The target was a Clp R domain-containing protein from Cyanophyceae.

Target sequence: MLAQGESRHLRHNFVGTEQILLGLIAEGTSIAAITLNRHKVNLKNARIEVERIIGRGSDNVAEEIPFTPRAKQLLELSKKEADELGHNYVGTEHLLLGLIREGDGVGVKVLKKLGVDLQRLRNLVLRTISS

Starting nanobody, numbered sequentially along the chain: QVQLQESGGGLVQAGGSLRLSCAASGSTSGIVISGWYRQAPGKLRELVAAIFGDGVAVYADSVKGRFTISRDNAKNTVYLQMNSLKAEDTAVYYCNADKYASGNRYNYWGQGTQVTVSS

The predicted pose of the binder on its target:
């Protein structure tokens, strides 16, 4: 839902890993959003980098926008991350872990361009959600 | 299972200071992040500051250098020291805590405390 809203904002026809990243940040109370903020990633700087990489799309975007193959793989890896942790749900923290694990999409390229060390980000997420 | 109670809000002149407190009660073990958010009329709620279990803090750009989040574990209380207050800091401030237990995540909000900065 939030990722599809970000795609409409940039007027793109597909939900890619970058739109999932923007949706995670836009859900501002989430573990993903706060851990990304600790690594100096916010919605403003992330939107700028997404637009630089993929540009703004054309007008008229469908109300329901399909996911790219990489975004679908991210979602499946997120379920795998939750399962490996023994968690009974898939939350934003698992989506962020899945994004990192997918490794090659535009979402990860945005994080790298913003200076994020993906291994350190993964370690922070895992350390944060261990009680 | 966790109750959060904010205090310390009020009316203050620009340039002044306030300290907000958020006392946590109930089953507080397992809280991994605590934070402060604010919402001005007609705007979305935004992060102000958060503190991780290891003591590292993050801040919104608009408050860096002016606000400090801290924690007193003995009192289960998180503080927001707000210095050099500006009119644009006027908002309702909410305390938030994230807890992990038994493979699940729980998120708790306080009821909010008003901060009004007059010029």

All structures were computed, so every effect on binding is a prediction rather than a measurement.

Step 1 paired p.Val32Asp in the binder's CDR1 with p.Ser102Thr in CDR3, and was predicted to diminish binding sharply. Val32 had rested against target Thr128 and Ser131, while Ser102 only grazed target Asn88. The variant could not be placed reliably. Putting a charge in place of a nonpolar contact may have been costly, but neither mutation was tested alone.

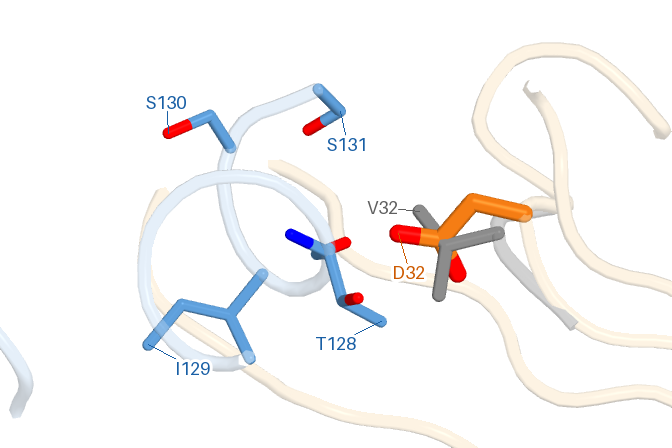
The p.Val32Asp mutation overlaid on the earlier pose, with the old side chain gray, the new one orange, and target Thr128, Ile129, Ser130 and Ser131 blue. Throughout, dashed lines are the polar contacts of just the one model drawn; the discussion ignores those that don't recur across predictions.

Step 2 introduced p.Gly53Ser in CDR2 and p.Tyr100Ile in CDR3, and the modelled interaction got stronger. Tyr100 had contacted target Ile31, His87 and Ile129 and hydrogen-bonded to Glu93. Ile100 kept only Ile129, and binder Asp98 also loosened against target Ile31. Position 53 had no consistent contact before or after, so the contacts did not explain the gain. This variant became the template, the design on which further mutations were made.

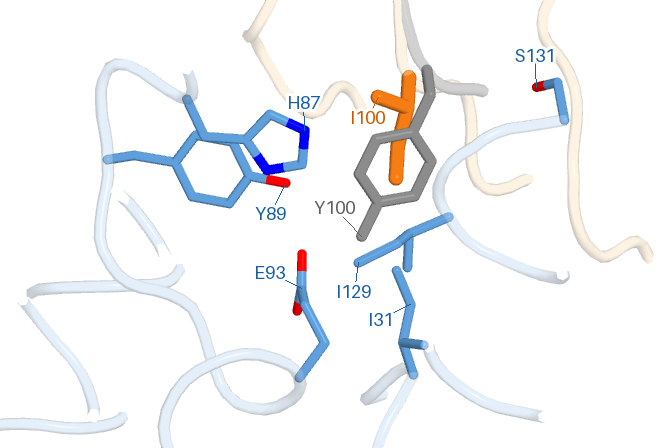
The p.Tyr100Ile mutation among target Ile31, His87, Glu93 and Ile129.

In step 3, p.Asp54Asn in CDR2 made the modelled interaction much weaker. Asp54 had formed salt bridges with target Arg38 and Arg127, and with Asn54 no dependable bound arrangement emerged. Asparagine is about the size of aspartate but neutral, which suggested that the negative charge mattered beside these arginines.

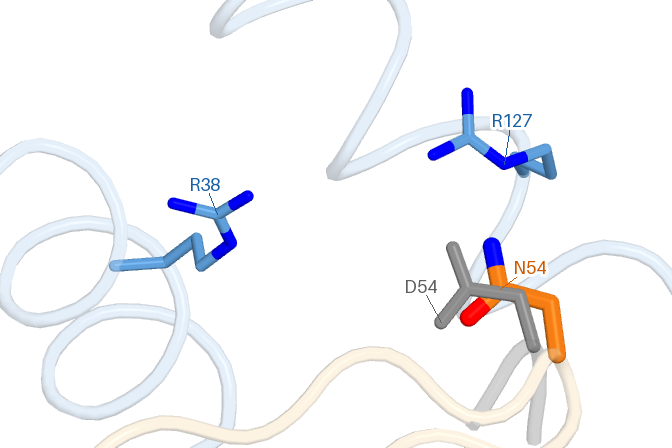
The p.Asp54Asn mutation beside target Arg38 and Arg127.

Step 4 combined p.Ile100Ser and p.Arg105Lys in CDR3, and predicted binding fell steeply. Ile100 had leaned on target Ile129, and Arg105 on target Tyr89; the variant's placement was uncertain. Serine offers little hydrophobic surface, and lysine keeps arginine's charge without its flat guanidinium group, so either could have contributed.

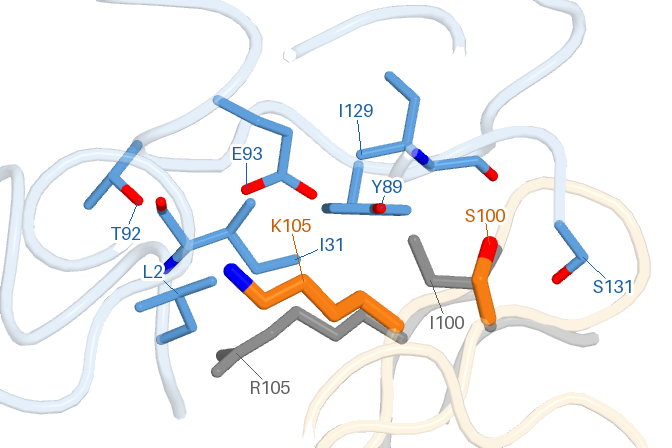
The p.Arg105Lys and p.Ile100Ser mutations superimposed on the earlier pose, near target Tyr89, Glu93 and Ile129.

Step 5 tried p.Val56Thr in CDR2 with p.Ser102Thr in CDR3, a pair predicted to diminish binding greatly. Val56 had lain against target Arg38, and Ser102 had brushed target Asn88. No trustworthy complex was obtained. A hydroxyl may have suited the arginine's aliphatic stem less well than valine's methyl, although p.Ser102Thr, shared with step 1, was also a suspect.

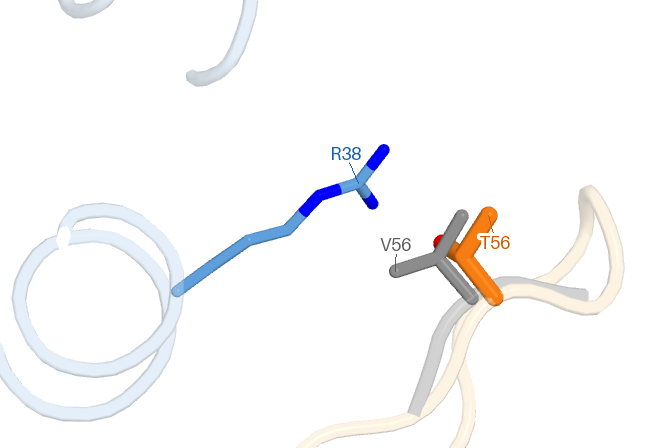
The p.Val56Thr mutation overlaid on the earlier pose beside target Arg38.

With p.Ala101Pro and p.Asn104Ser in CDR3, step 6 gave a far weaker modelled interaction. Ala101 had made no lasting contact, and Asn104 had only skimmed target Asn88 and Tyr89. These marginal contacts did not explain why the variant lacked a well-defined pose, though an altered loop shape was one possibility.

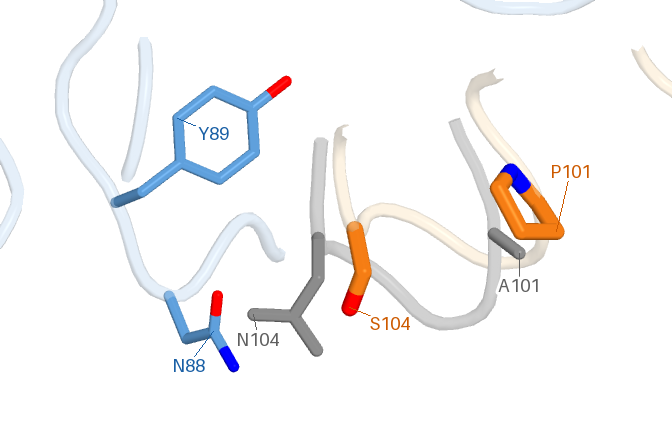
The p.Asn104Ser and p.Ala101Pro mutations near target Asn88 and Tyr89.

Step 7 made the single CDR3 mutation p.Asp98Phe, which was predicted to boost binding. Where Asp98 had scarcely reached target Thr29 and Ile31, Phe98 settled against Ser30 and Ile31. Binder Arg105 also gained a salt bridge to target Glu93. The aromatic ring probably suited the hydrophobic isoleucine better than a carboxylate had. Phe98 joined the template.

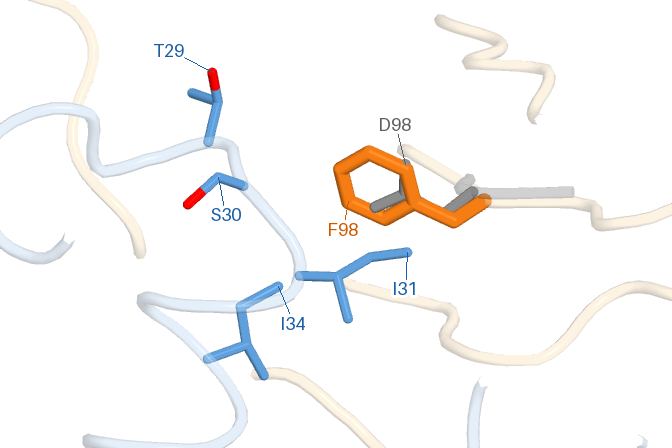
The p.Asp98Phe mutation with target Thr29, Ser30, Ile31 and Ile34.

In step 8, p.Asn104Pro in CDR3 weakened the modelled interaction severely. Asn104 had been in only glancing contact with target Asn88 and Tyr89, yet the variant had no reliable position on the target. Proline restricts the backbone and may have disturbed the neighbouring hydrogen bond between binder Gly103 and target Asn88.

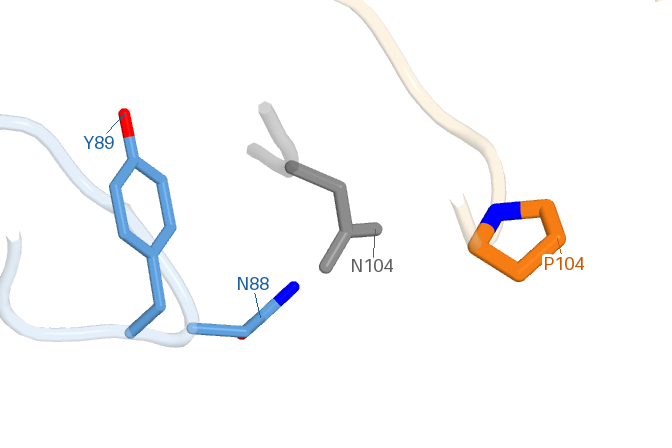
The p.Asn104Pro mutation set onto the earlier pose, with target Asn88 and Tyr89.

Step 9, p.Asn107Ser in CDR3, left predicted binding essentially unchanged. Asn107 had faintly contacted target Thr29, whereas the shorter serine made no regular contact, so that touch apparently contributed little. The template kept Asn107.

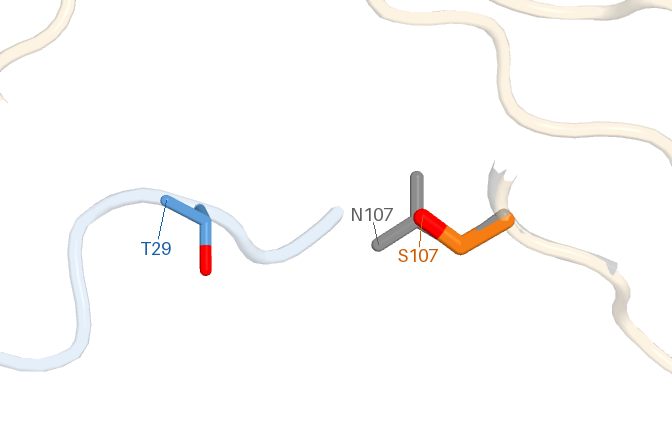
The p.Asn107Ser mutation near target Thr29.

Step 10 brought together p.Phe52Asp in CDR2 and p.Phe98Asn in CDR3, and was predicted to diminish binding heavily. Phe52 had nestled among the target's helical residues Ile34, Thr35, Arg38, Leu124 and Thr128, while Phe98 had covered target Ser30 and Ile31. The variant found no convincing fit. Exchanging both rings for small polar groups likely removed important hydrophobic packing, though their shares could not be separated.

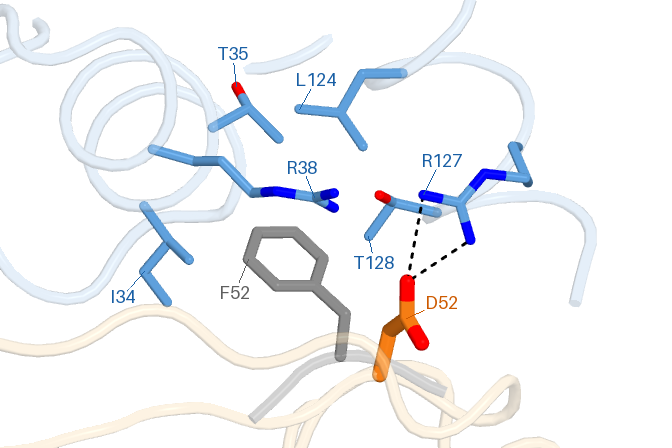
The p.Phe52Asp mutation among target Ile34, Thr35, Arg38, Leu124 and Thr128.

Step 11 changed CDR3 with p.Ile100Leu, p.Gly103Arg and p.Arg105Met, and the modelled interaction got much weaker. Ile100 had touched target Ile129, and Gly103 had shared a backbone hydrogen bond with target Asn88. Arg105 had lain along target Ile31 and Tyr89 while pairing with Glu93. The new contacts could not be assigned, but methionine cannot form a salt bridge, and replacing glycine may have strained the loop.

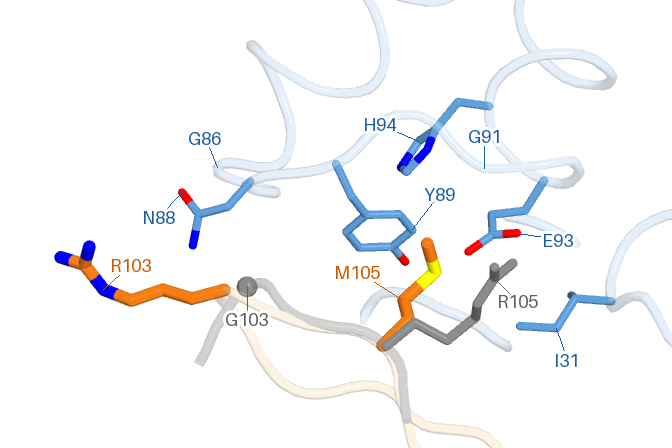
The p.Arg105Met and p.Gly103Arg mutations overlaid on the earlier pose, near target Ile31, Asn88, Tyr89 and Glu93.

Step 12 made p.Ser29Phe in CDR1, p.Ala57Gly in CDR2 and p.Ser102Arg in CDR3, which together were predicted to boost binding. Binder positions 29 and 57 had no persistent target contact in either form, and Arg102 merely grazed target Asn88, as serine had. The contacts offered no explanation, and no single mutation could be credited. All three entered the template.

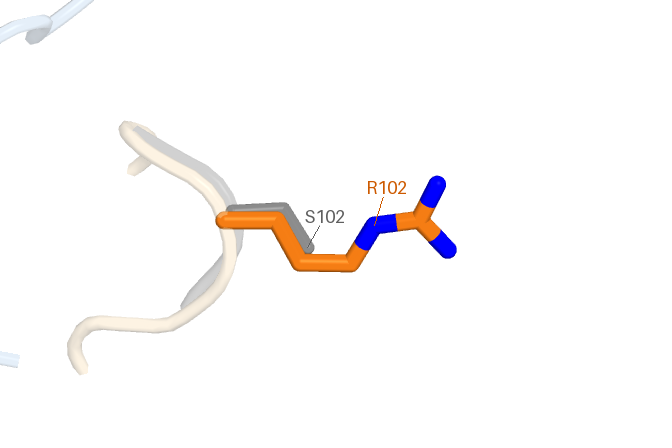
The p.Ser102Arg mutation, with no target residue near enough to draw.

Step 13 tested p.Asn104Leu and p.Arg105Gln in CDR3, and brought a large drop in predicted binding. Leu104 stayed at the fringe of target Asn88 and Tyr89. Gln105 kept target Tyr89 but lost Ile31, and the salt bridge to Glu93 became a hydrogen bond. Losing the charge pair and some packing was a plausible cause, although the leucine could also have mattered.

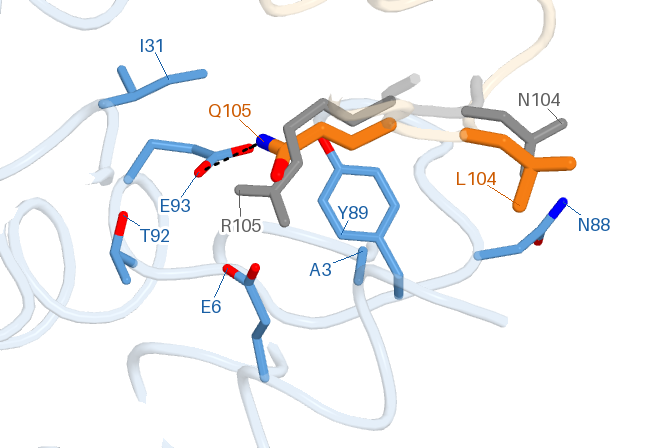
The p.Arg105Gln and p.Asn104Leu mutations with target Ile31, Asn88, Tyr89 and Glu93.

In step 14, p.Gly103Leu and p.Asn104His in CDR3 left the modelled interaction far weaker. Leu103 reached target Gly86, and His104 turned a faint contact with target Asn88 into packing and a hydrogen bond. However, the backbone-to-backbone bond between binder Gly103 and target Asn88 disappeared. The new contacts seemingly could not make up for that bond or the loop shape supporting it.

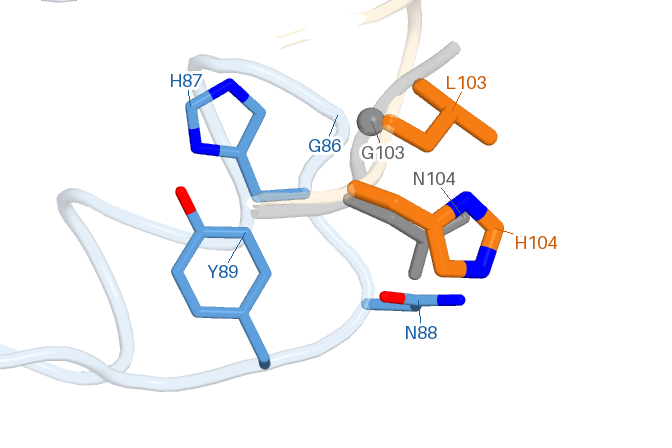
The p.Gly103Leu and p.Asn104His mutations beside target Gly86, His87, Asn88 and Tyr89.

Step 15 applied p.Ile100Leu and p.Arg102Tyr to CDR3, and was predicted to diminish binding substantially. Leu100 still met target Ile129, and Tyr102 still brushed target Asn88, but binder Arg105 lost its contact with target Ile31. A shift in the loop or the loss of charge at position 102 might have contributed; the contacts alone hardly accounted for so large an effect.

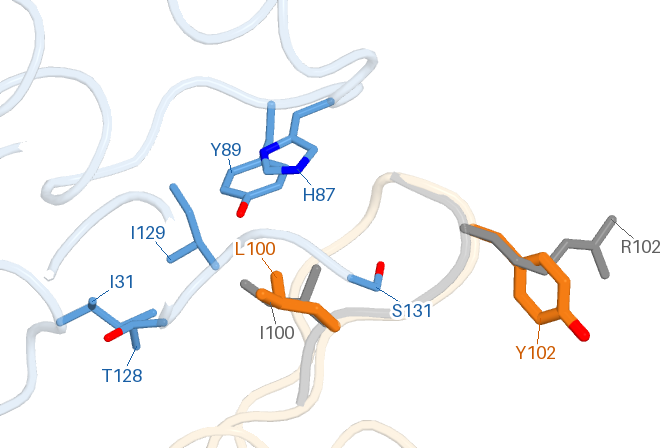
The p.Ile100Leu and p.Arg102Tyr mutations with target Ile31, His87, Tyr89 and Ile129.

Step 16 combined p.Phe98Met, p.Asn104Gly and p.Arg105Ala in CDR3, and the modelled interaction weakened greatly. In the template, Phe98 had spanned target Thr29, Ser30 and Ile31, Asn104 had skirted Asn88 and Tyr89, and Arg105 had engaged Ile31, Tyr89 and Glu93. The variant's binding mode was unresolved. The missing ring, a more flexible backbone and the lost charge were all candidate causes.

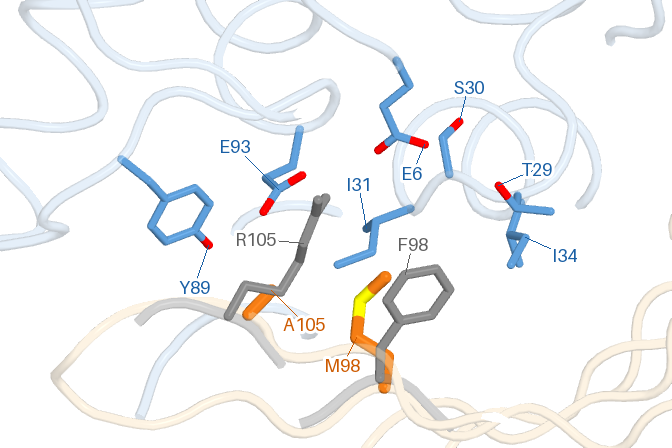
The p.Arg105Ala and p.Phe98Met mutations superimposed on the earlier pose, near target Thr29, Ser30, Ile31, Tyr89 and Glu93.

The best design was the template from step 12, carrying p.Ser29Phe, p.Gly53Ser, p.Ala57Gly, p.Asp98Phe, p.Tyr100Ile and p.Ser102Arg. It was predicted to bind far better than the starting nanobody, with moderate confidence in its modelled interface.

Final sequence: QVQLQESGGGLVQAGGSLRLSCAASGSTFGIVISGWYRQAPGKLRELVAAIFSDGVGVYADSVKGRFTISRDNAKNTVYLQMNSLKAEDTAVYYCNAFKIARGNRYNYWGQGTQVTVSS

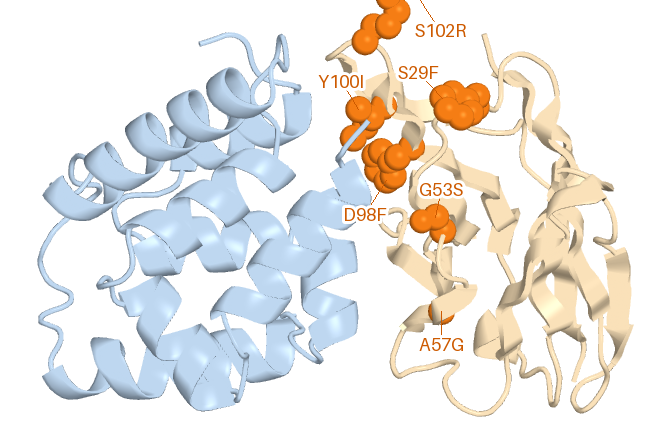
The whole final complex, with the target pale blue, the binder pale orange, and side chains that differ from the start as orange spheres.

Overall, the predictions favored a binder with hydrophobic contacts on the target's helices, supported by matching charges. Binder Phe52 sat between target Ile34, Arg38, Leu124 and Thr128, with binder Val32, Ile33, Ala50, Val56 and Val58 extending the nonpolar surface. Framework Tyr37 and Trp109 met target Thr29. Single mutations gave the clearest preferences: an acidic side chain at binder position 54, facing target Arg38, and phenylalanine over aspartate at 98, against target Ile31.

Elsewhere in CDR3, the predictions favored Ile100 against target Ile129, Gly103 for the backbone bond to target Asn88, and Arg105 for packing on target Tyr89 and pairing with Glu93, although this evidence came from combined mutations. They argued against neutralizing Asp54, replacing the binder's hydrophobic contacts with polar groups, or putting proline at 104. Despite its slight contacts, Asn104 also appeared worth keeping, since every variant that replaced it was predicted to bind much more weakly.